# An antibody Fv against a DUF3572 family protein

The binder covered a mostly helical surface on a DUF3572 family protein from Pseudomonadota. An exposed tryptophan and a leucine lay on one side, while the other held a helix bearing acidic and aliphatic side chains, followed by a short loop.

Target sequence: MALLALSWLLGDGERAERLLSLTGMTVDDLRAGASSPRILAEFIRYLEGHEADLIAAADAIGASPAALVNARIQLERQT

Starting Fv: VH: QVQLTESGPGLVAPSQSLSITCTVSGFSLTRYGVHWVRQPPGKGLEWLVVIWLNDNIYYNSALKSRLSISKDNSKSQVFLKMNSLQTDDTAMYYCARANSMSYWGQGTTLTVSS VL: DIELTQSPATLSVTPGDSVSLSCRASQSVEENLHWYQQKSHESPRLLIKYAKYRNSGIPSRFSGSGSGTDFTLSINSVETEDFGMYFCQQSNEYPNTFGGGTKLEIK

Structure prediction before any mutation:
């Protein structure tokens, strides 16, 4: 669900630009790290700080905001 | 501007099949899921099925044996088929977007009668 | 299936009254509870999503609260355009389900 949420957000130019601006990541960084639990967890932490985007992403992909937060917790346990 | 529009046959005889189409505009079917919901006259709402942006499909288990859903992303259309219609399938049929259903079509009436 | 029980079935009020509508789930739906308004011969209209967030364009007199099994839709100072049916809906699991509705009518 985390990867689907990231793909959805990156498909919206405004939301994608805000993500990259506020995290300092490039599109190439995200593309190279999209299979990385660390990068996906950082993305969800960004959403947790940007509630409107958290809700919009969850709603569009058929998840709940709480399910995305739980996915972050699980991703952070993969060390 | 987001719009959903249902189209269907209106009147169908018992035991036949329903085929209804949801045509969407203002968003892509690759970015949002679409639900089908029905409402019998004077009654509440019954959720039928959803097709998600990644083609995952979930049916109401009570109706699963009679329902099928598909979509054509390039035509911005979602197709609902229901087999073995009975008179208690008479209802208004709606399509709606996303998990919280912020956009609904106007609905199309199906009457199942001999 | 998760059953949603709405109460009261009918609520008769005068414009200007403040009201609360209840939705109770048979098991926890967390915050995955949404509220809709439906007027005669119209499609449902989303009011509140994920228990407490107003949908775009919904007046601030509508608010939602609750989590788990007990949820409330509040309308401060009911206006004449608010009369109609109100439904709750859960998206926590499949099948998604709707409550039976509360009719808000003029006294």
């Amino acid at each position: 669900m985390a990867l689907l949420a990231l793909s959805w957000l990156l498909g919206d130019g405004e939301r994608a630009e805000r993500l990259l601006s506020l995290t300092g990541m490039t599109v190439d960084d995200l593309r190279a790290g999209a299979s990385s639990p660390r990068i996906l967890a950082e993305f969800i932490r960004y959403l947790e700080g940007h509630e409107a985007d958290l809700i919009a992403a969850a709603d569009a992909i058929g998840a709940s905001p709480a399910a995305l937060v739980n996915a972050r917790i699980q991703l952070e346990r993969q060390t | 501007q987001v719009q959903l529009t249902e189209s269907g046959p209106g009147l169908v005889a018992p035991s036949q099949s329903l085929s209804i189409t949801c045509t969407v505009s203002g968003f892509s079917l690759t970015r949002y899921g679409v639900h089908w919901v029905r409402q019998p006259p004077g009654k509440g709402l019954e959720w039928l099925v959803v097709i998600w942006l990644n083609d995952n499909i979930y049916y109401n288990s009570a109706l699963k044996s009679r329902l099928s859903i598909s979509k054509d992303n390039s035509k911005s259309q979602v197709f609902l088929k229901m087999n073995s219609l009975q008179t208690d399938d008479t209802a208004m049929y709606y399509c709606a977007r996303a998990n919280s259903m912020s956009y609904w079509g106007q609905g199309t009436t199906l009457t199942v009668s001999s | 299936d998760i059953e949603l029980t709405q109460s009261p079935a009918t609520l008769s009020v005068t414009p200007g009254d403040s009201v609360s509508l209840s939705c109770r789930a048979s098991q926890s739906v967390e915050e995955n509870l949404h509220w809709y308004q439906q007027k005669s011969h119209e499609s449902p209209r989303l009011l509140i999503k994920y228990a407490k967030y107003r949908n775009s364009g919904i007046p601030s007199r509508f608010s939602g609260s609750g989590s788990g099994t007990d949820f409330t839709l509040s309308i401060n100072s009911v206006e004449t355009e608010d009369f109609g049916m109100y439904f709750c809906q859960q998206s926590n699991e499949y099948p998604n389900t709707f409550g039976g509705g509360t009719k808000l009518e003029i006294k």

Residues are numbered sequentially along each chain, without an antibody numbering scheme. All structures and binding effects here were computed, and confirming them would take experiments.

## The aromatic contacts and heavy CDR1

The first variant combined heavy Y32→F, light Y50→F and light Y53→R, which seemed to hurt predicted binding badly. In the starting design, heavy Y32 lay against target W8 and A60, light Y50 hydrogen-bonded to target D59, and light Y53 covered target E51 and I55. Phenylalanine lacks the hydroxyl for the D59 bond, a possible cost, but the variant could not be placed reliably on the target.

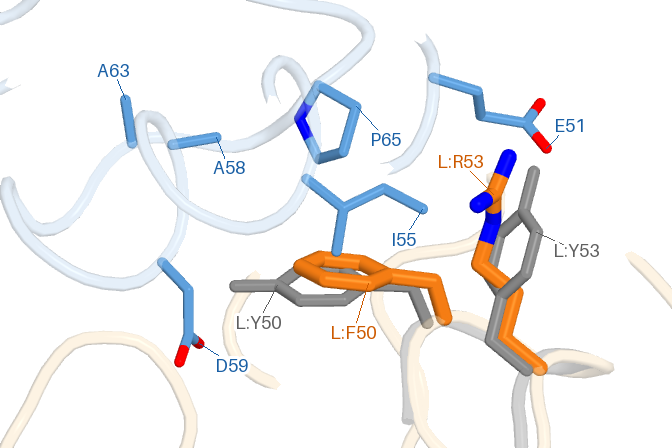
Light Y50→F and Y53→R are overlaid on the earlier pose near target E51, I55 and D59, with old side chains gray, new ones orange and target residues blue. Throughout, dashed lines are the polar contacts of just the one model drawn; some don't hold up in repeat predictions, and the text doesn't count them.

Following heavy R31→V, heavy S100→R and light Y94→L, predicted binding was greatly reduced. Heavy R31 had packed and hydrogen-bonded with target W8, and heavy S100 had held target D59 through both backbone and side chain. Light Y94 had no stable contact. Valine cannot donate a side-chain hydrogen bond and arginine needs far more room than serine, though the new contacts were unresolved.

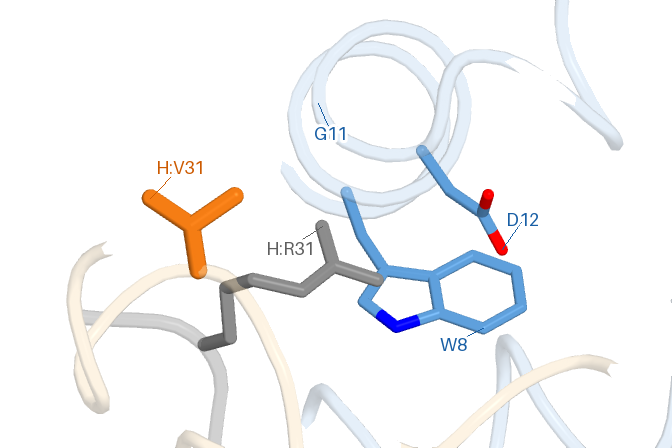
Heavy R31→V is shown beside target W8, G11 and D12.

Once heavy R31→K, heavy L53→I and light Y94→W were made, the binder was expected to grip far more loosely than the current lead. Lysine kept the charge but lost the flat guanidinium group beside target W8, and isoleucine moved the branch point of the side chain that had touched target L4. No dependable pose emerged to show which mattered.

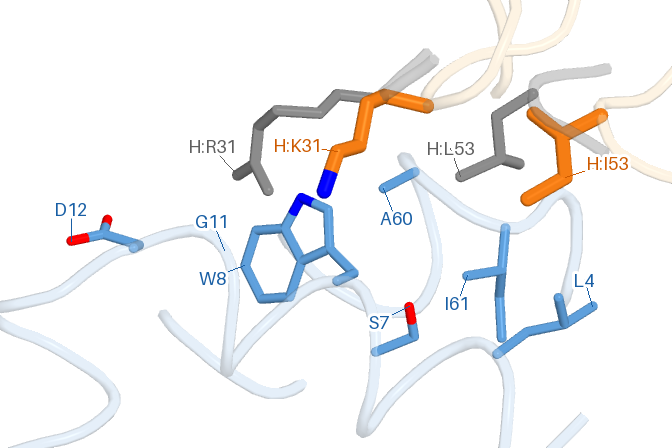
Heavy R31→K and L53→I are shown near target L4, W8 and I61.

With heavy Y32→N, heavy W52→S and light Y50→F, the predicted outcome was much weaker binding. The heavy-chain changes removed the rings lying on target W8 and A60 and on target I61 and G62, while light Y50 again lost its hydroxyl. Small polar replacements probably covered these nonpolar patches poorly, although the binding geometry was uncertain.

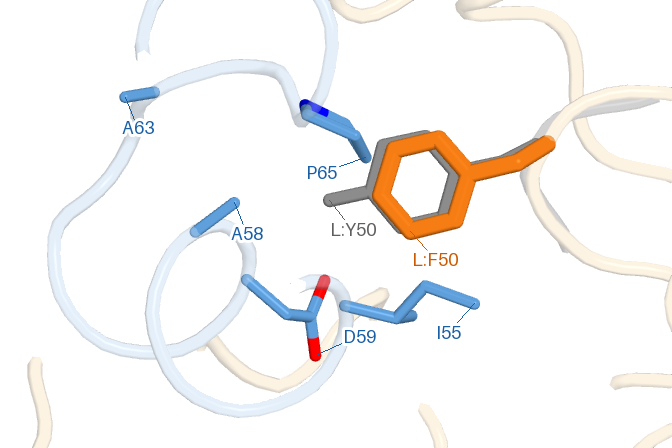
Light Y50→F is overlaid on the earlier pose near target I55, D59 and P65.

## Around target D59 and the neighboring patches

Once heavy A98→N, light E30→D and light E93→S were introduced, the Fv became a much tighter binder in the prediction. Heavy A98 had only grazed target D59, whereas the longer asparagine packed against it, and light K49 gained a salt bridge to the same aspartate. Neither changed light-chain position made a steady contact before or after. Fuller packing and one less negative charge may have suited this acidic surface, but the contributions could not be separated. This variant became the current lead, with all three changes carried forward.

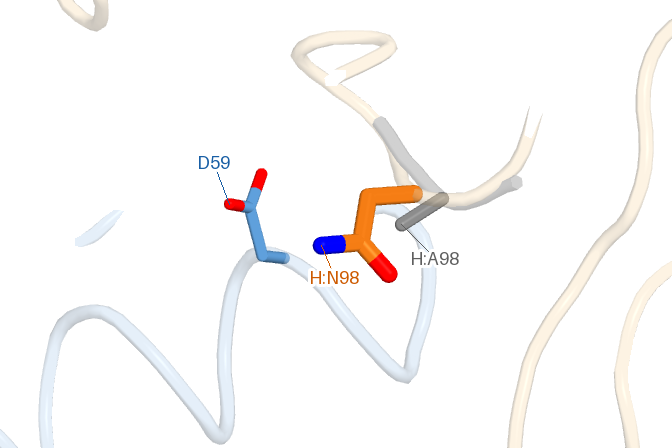
Heavy A98→N is shown beside target D59.

Introduced into this lead, heavy Y32→L, heavy L53→F and light N32→R gave a severely compromised predicted affinity. Leucine replaced the ring against target W8, and phenylalanine added bulk where heavy L53 now touched both target L4 and I61. Light N32 had only brushed target S64. With no reliable pose, a poorer fit on the nonpolar patch remained a guess.

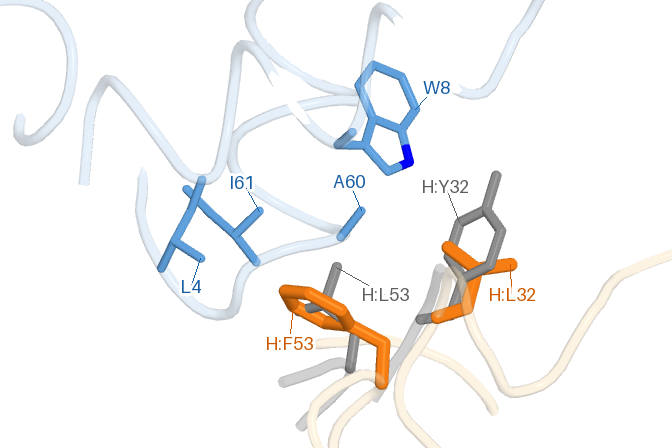
Heavy L53→F and Y32→L are shown near target L4, W8, A60 and I61.

The changes heavy S100→G, heavy S102→F and light Y53→G seemed to do great harm to modelled binding. The glycines removed two hydroxyls, one bonded to target D59 and the other, on light Y53, bonded to target E51 in this lead. Heavy S102, at the fringe of target D59, became much bulkier. Leaving carboxylates without partners was a plausible cost, though the pose was unresolved.

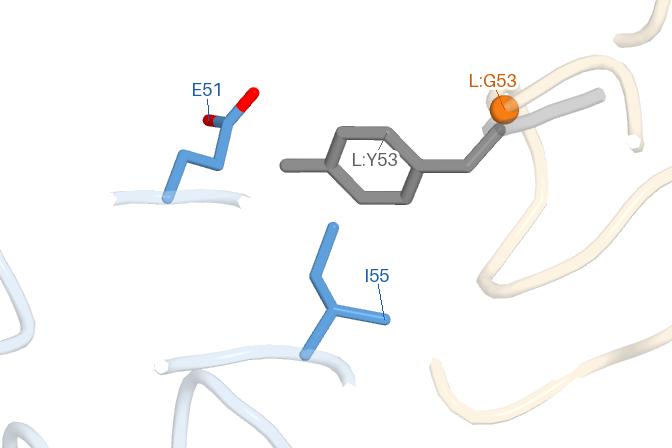
Light Y53→G is overlaid on the earlier pose beside target E51 and I55.

Following heavy R31→K, G33→F and S100→T, computed binding fell sharply. In the lead, heavy R31 reached target W8, G11 and D12, and heavy G33 sat just within reach of target A60. A ring in place of glycine, or an extra methyl beside target D59, may have crowded the interface, but no trustworthy placement was found.

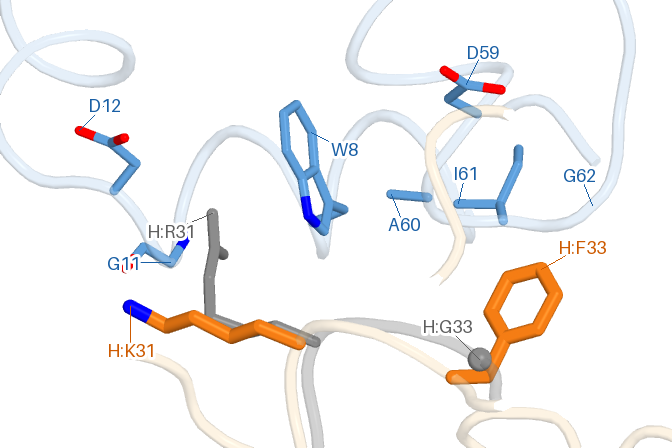
Heavy R31→K and G33→F are overlaid on the earlier pose near target W8, D12 and A60.

With heavy L53→F, heavy S100→R and light E31→P in place, the expected grip was far looser than the current lead's. Light E31 had packed on target A66 and hydrogen-bonded to its backbone, which proline's side chain cannot do. The other changes enlarged the residues facing target L4 and I61 and target D59. Where they settled was unclear.

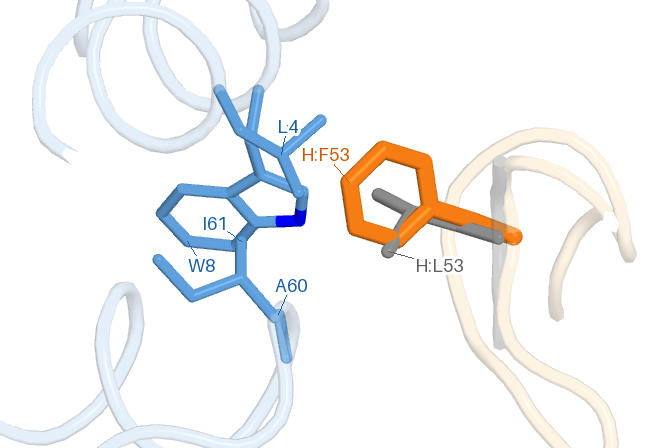
Heavy L53→F is overlaid on the earlier pose near target L4, W8 and I61.

After heavy Y32→F, N99→D and S100→R, the prediction was for greatly reduced binding. Heavy Y32 lost its hydroxyl beside target W8. Heavy N99 had formed a backbone-to-backbone hydrogen bond with target D59 and another bond to the backbone of target A63. Aspartate brought negative charge close to target D59, and the neighboring arginine evidently did not compensate, though the pose was too uncertain to confirm repulsion.

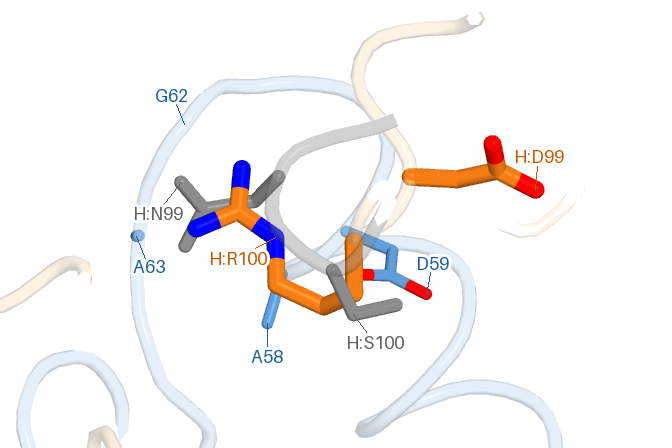
Heavy N99→D and S100→R are overlaid on the earlier pose near target D59, G62 and A63.

Once heavy R31→I, heavy L53→Y and light E31→S were introduced, the Fv was modelled as a far weaker binder. Isoleucine could not reproduce arginine's side-chain bond to the backbone of target W8, tyrosine put a larger, more polar group by target L4 and I61, and serine shortened the reach toward target A66. The resulting contacts could not be established.

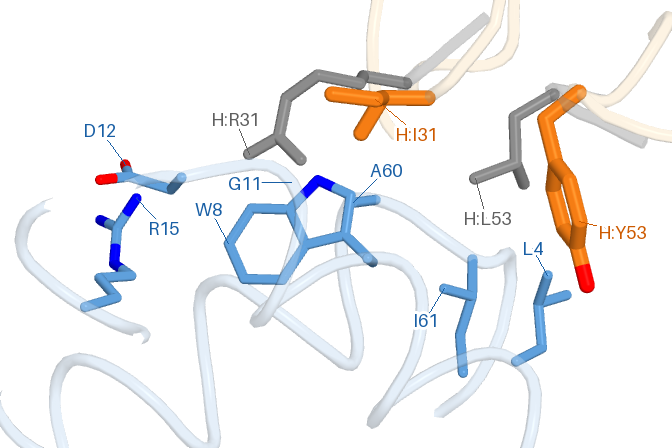
Heavy R31→I and L53→Y are overlaid on the earlier pose near target L4, W8, D12 and I61.

## Heavy CDR3 and the adjoining light chain

Heavy N98→P, light E31→D and light K49→I together gave a much lower computed affinity. Proline only grazed target D59, and the shorter aspartate lost target A66. At light 49, a framework position, isoleucine gave up the salt bridge to target D59 and most of the packing on target I55. Heavy N99 also lost its backbone bond to target D59 and its contact with target G62, and heavy L53 left target L4. Proline may have distorted heavy CDR3, spreading the damage.

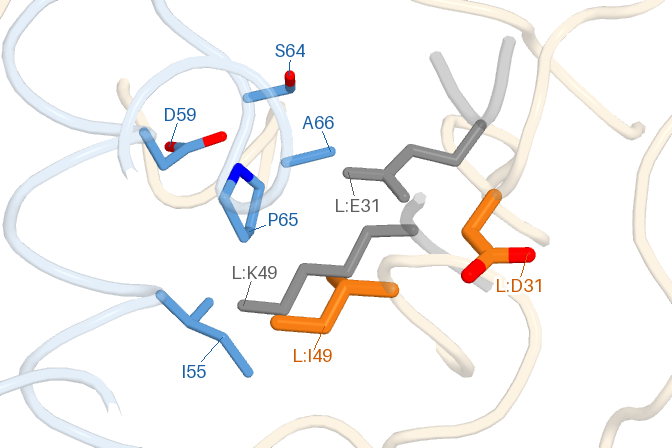
Light K49→I and E31→D are shown near target I55, D59 and A66.

The combination of heavy Y32→Q, heavy S100→N and light K49→Q seemed to hurt predicted binding severely. It removed the ring on target W8 and replaced both a hydroxyl and a positive charge at target D59 with amides. Amides can donate hydrogen bonds, but their reach may not have suited the site. No convincing pose was available to check this.

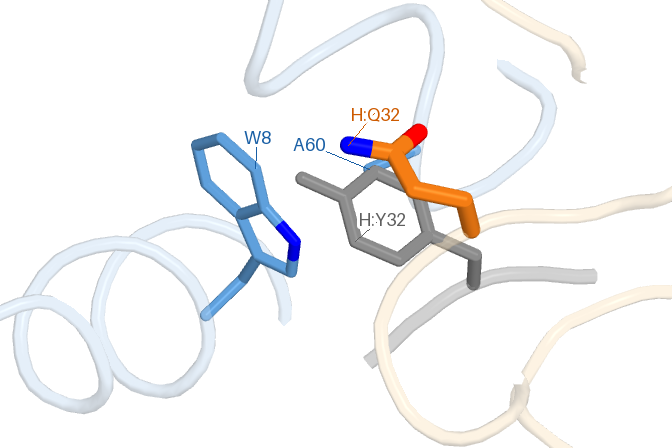
Heavy Y32→Q is shown beside target W8 and A60.

Following heavy L53→P, heavy N99→D and light Y50→K, predicted binding dropped steeply. The binder adopted a different pose, with heavy P53 touching target L22 instead of L4 and I61. Heavy D99 and light K50 made no lasting contact, whereas the original residues had both bonded to target D59 and A63, and the tyrosine had also covered target I55, S64 and P65. Changing two partners of target D59 at once may have released the original site.

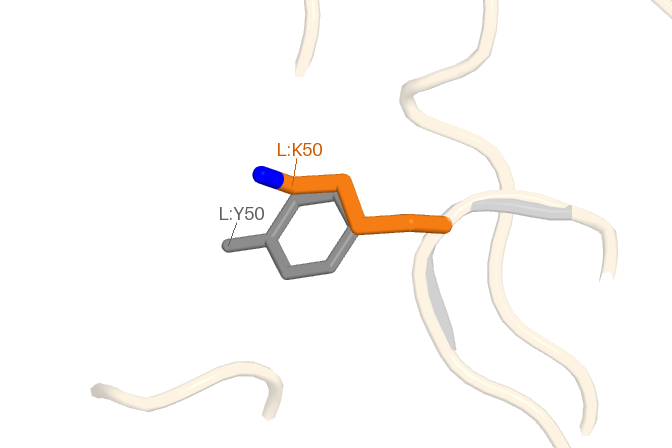
Light Y50→K is shown with the old binder overlaid on the new pose, with no target residue near enough to draw.

Once heavy V34→I, N56→E and N99→R were made, the binder was expected to grip more tightly than the current lead. Heavy R99 kept the backbone bond to target D59 and the packing on D59 and G62. It traded asparagine's hydrogen bond to target A63 for packing along A63 and S64. Heavy positions 34 and 56 had no steady target contact either way.

Arginine's length and charge plausibly suited this loop beside an aspartate, though its effect was not isolated. The gain came despite light K49 losing its salt bridge and light Y50 losing its contacts with target A63 and S64. This variant became the current lead, and all three changes were kept.

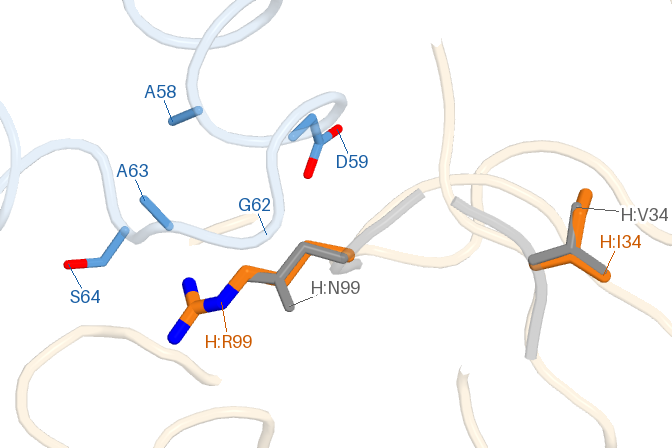
Heavy N99→R and V34→I are shown with target D59, G62, A63 and S64.

## The tryptophan patch and the flanking contacts

After heavy Y32→K, heavy L53→F and light Y53→F, modelled binding was much reduced. Lysine replaced the ring on target W8 and A60 with a flexible, charged chain, and heavy 53 again grew bulkier beside target L4 and I61. Light F53 lacked the hydroxyl that had bonded to target E51. The variant had no well-defined pose to distinguish these possible costs.

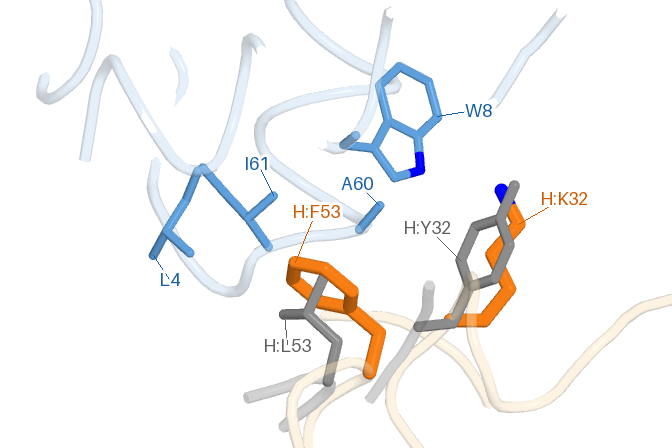
Heavy L53→F and Y32→K are shown near target L4, W8, A60 and I61.

With heavy R31→K, heavy S100→A and light Y53→H introduced, the Fv became a far weaker binder by prediction. Lysine still packed on target W8 but lost both hydrogen bonds to it and the contact with target G11. Alanine kept only the backbone bond to target D59, and histidine lay on target E51 and I55 without bonding to E51. A new bond from heavy Y32 to target W8 and the return of the light K49 salt bridge did not make up the difference. This suggested that packing could not stand in for the lost hydrogen bonds.

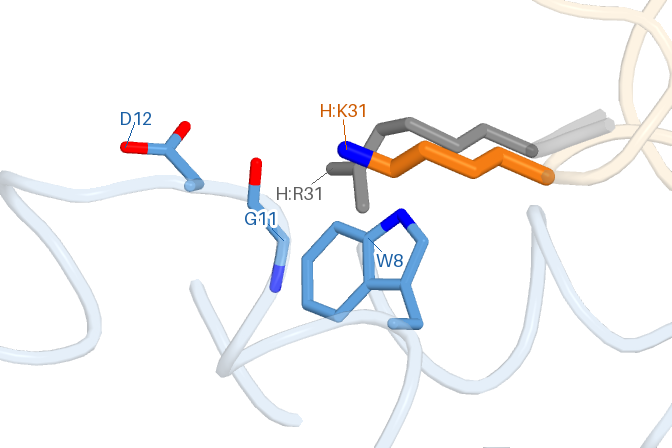
Heavy R31→K is shown beside target W8, G11 and D12.

Introduced into the current lead, heavy W52→M, L53→F and R99→I left predicted affinity heavily compromised. Methionine lacked the broad ring that had covered target I61 and G62, and isoleucine lacked arginine's charge and its reach from target D59 to S64. Phenylalanine again replaced the leucine facing target L4. Nonpolar character alone was apparently not enough, although the pose remained uncertain.

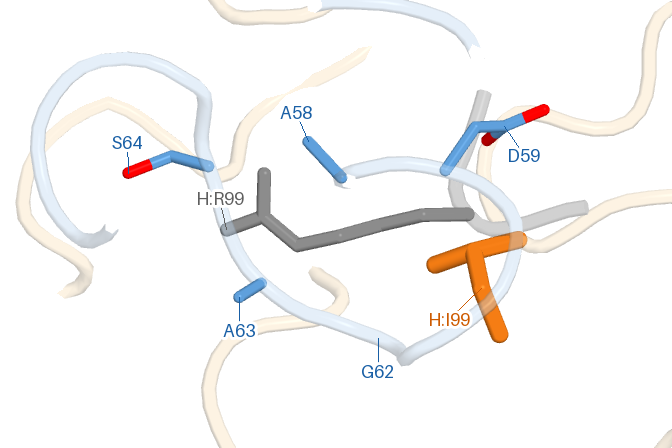
Heavy R99→I is shown near target D59, G62, A63 and S64.

## What this surface favored

The best design carried heavy V34→I, N56→E, A98→N and N99→R with light E30→D and E93→S. It was predicted to bind far better than the starting Fv, through a confidently modelled interface.

Final Fv: VH: QVQLTESGPGLVAPSQSLSITCTVSGFSLTRYGIHWVRQPPGKGLEWLVVIWLNDEIYYNSALKSRLSISKDNSKSQVFLKMNSLQTDDTAMYYCARNRSMSYWGQGTTLTVSS VL: DIELTQSPATLSVTPGDSVSLSCRASQSVDENLHWYQQKSHESPRLLIKYAKYRNSGIPSRFSGSGSGTDFTLSINSVETEDFGMYFCQQSNSYPNTFGGGTKLEIK

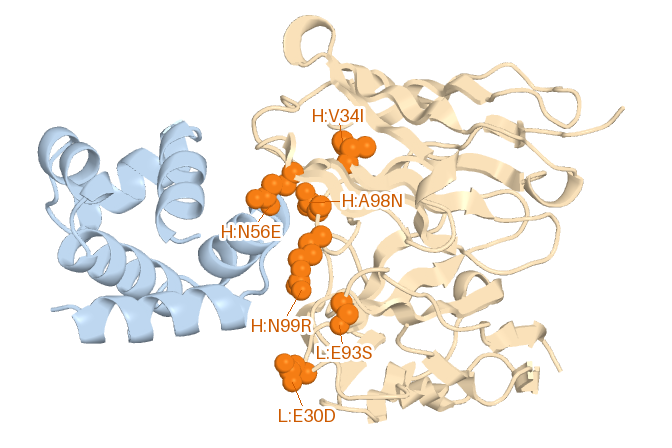
The whole final complex is shown with the target pale blue, the binder pale orange and side chains that differ from the start as orange spheres.

Every variant held three changes, so these preferences are inferred from combinations. The predictions favored surrounding target D59 with asparagine at heavy 98 for packing, a long basic side chain at heavy 99 that kept the backbone bond, and hydroxyls from heavy S100 and light Y50. Light K49 lay on target I55, but its salt bridge to D59 appeared dispensable.

On the flanks, they favored heavy R31 and Y32 for bonding and packing at target W8, the broad ring of heavy W52 over target I61 and G62, and leucine at heavy 53 against target L4 and I61. Light Y53 supplied both a ring for target I55 and a hydroxyl for target E51.

The predictions disfavored combinations that stripped those hydroxyls, shrank the aromatic contacts or placed a ring at heavy 53. The same held for proline at heavy 98, aspartate or isoleucine at heavy 99, and anything tried in place of serine at heavy 100. Even conservative swaps, such as lysine for heavy R31, appeared only in variants predicted to bind much more weakly.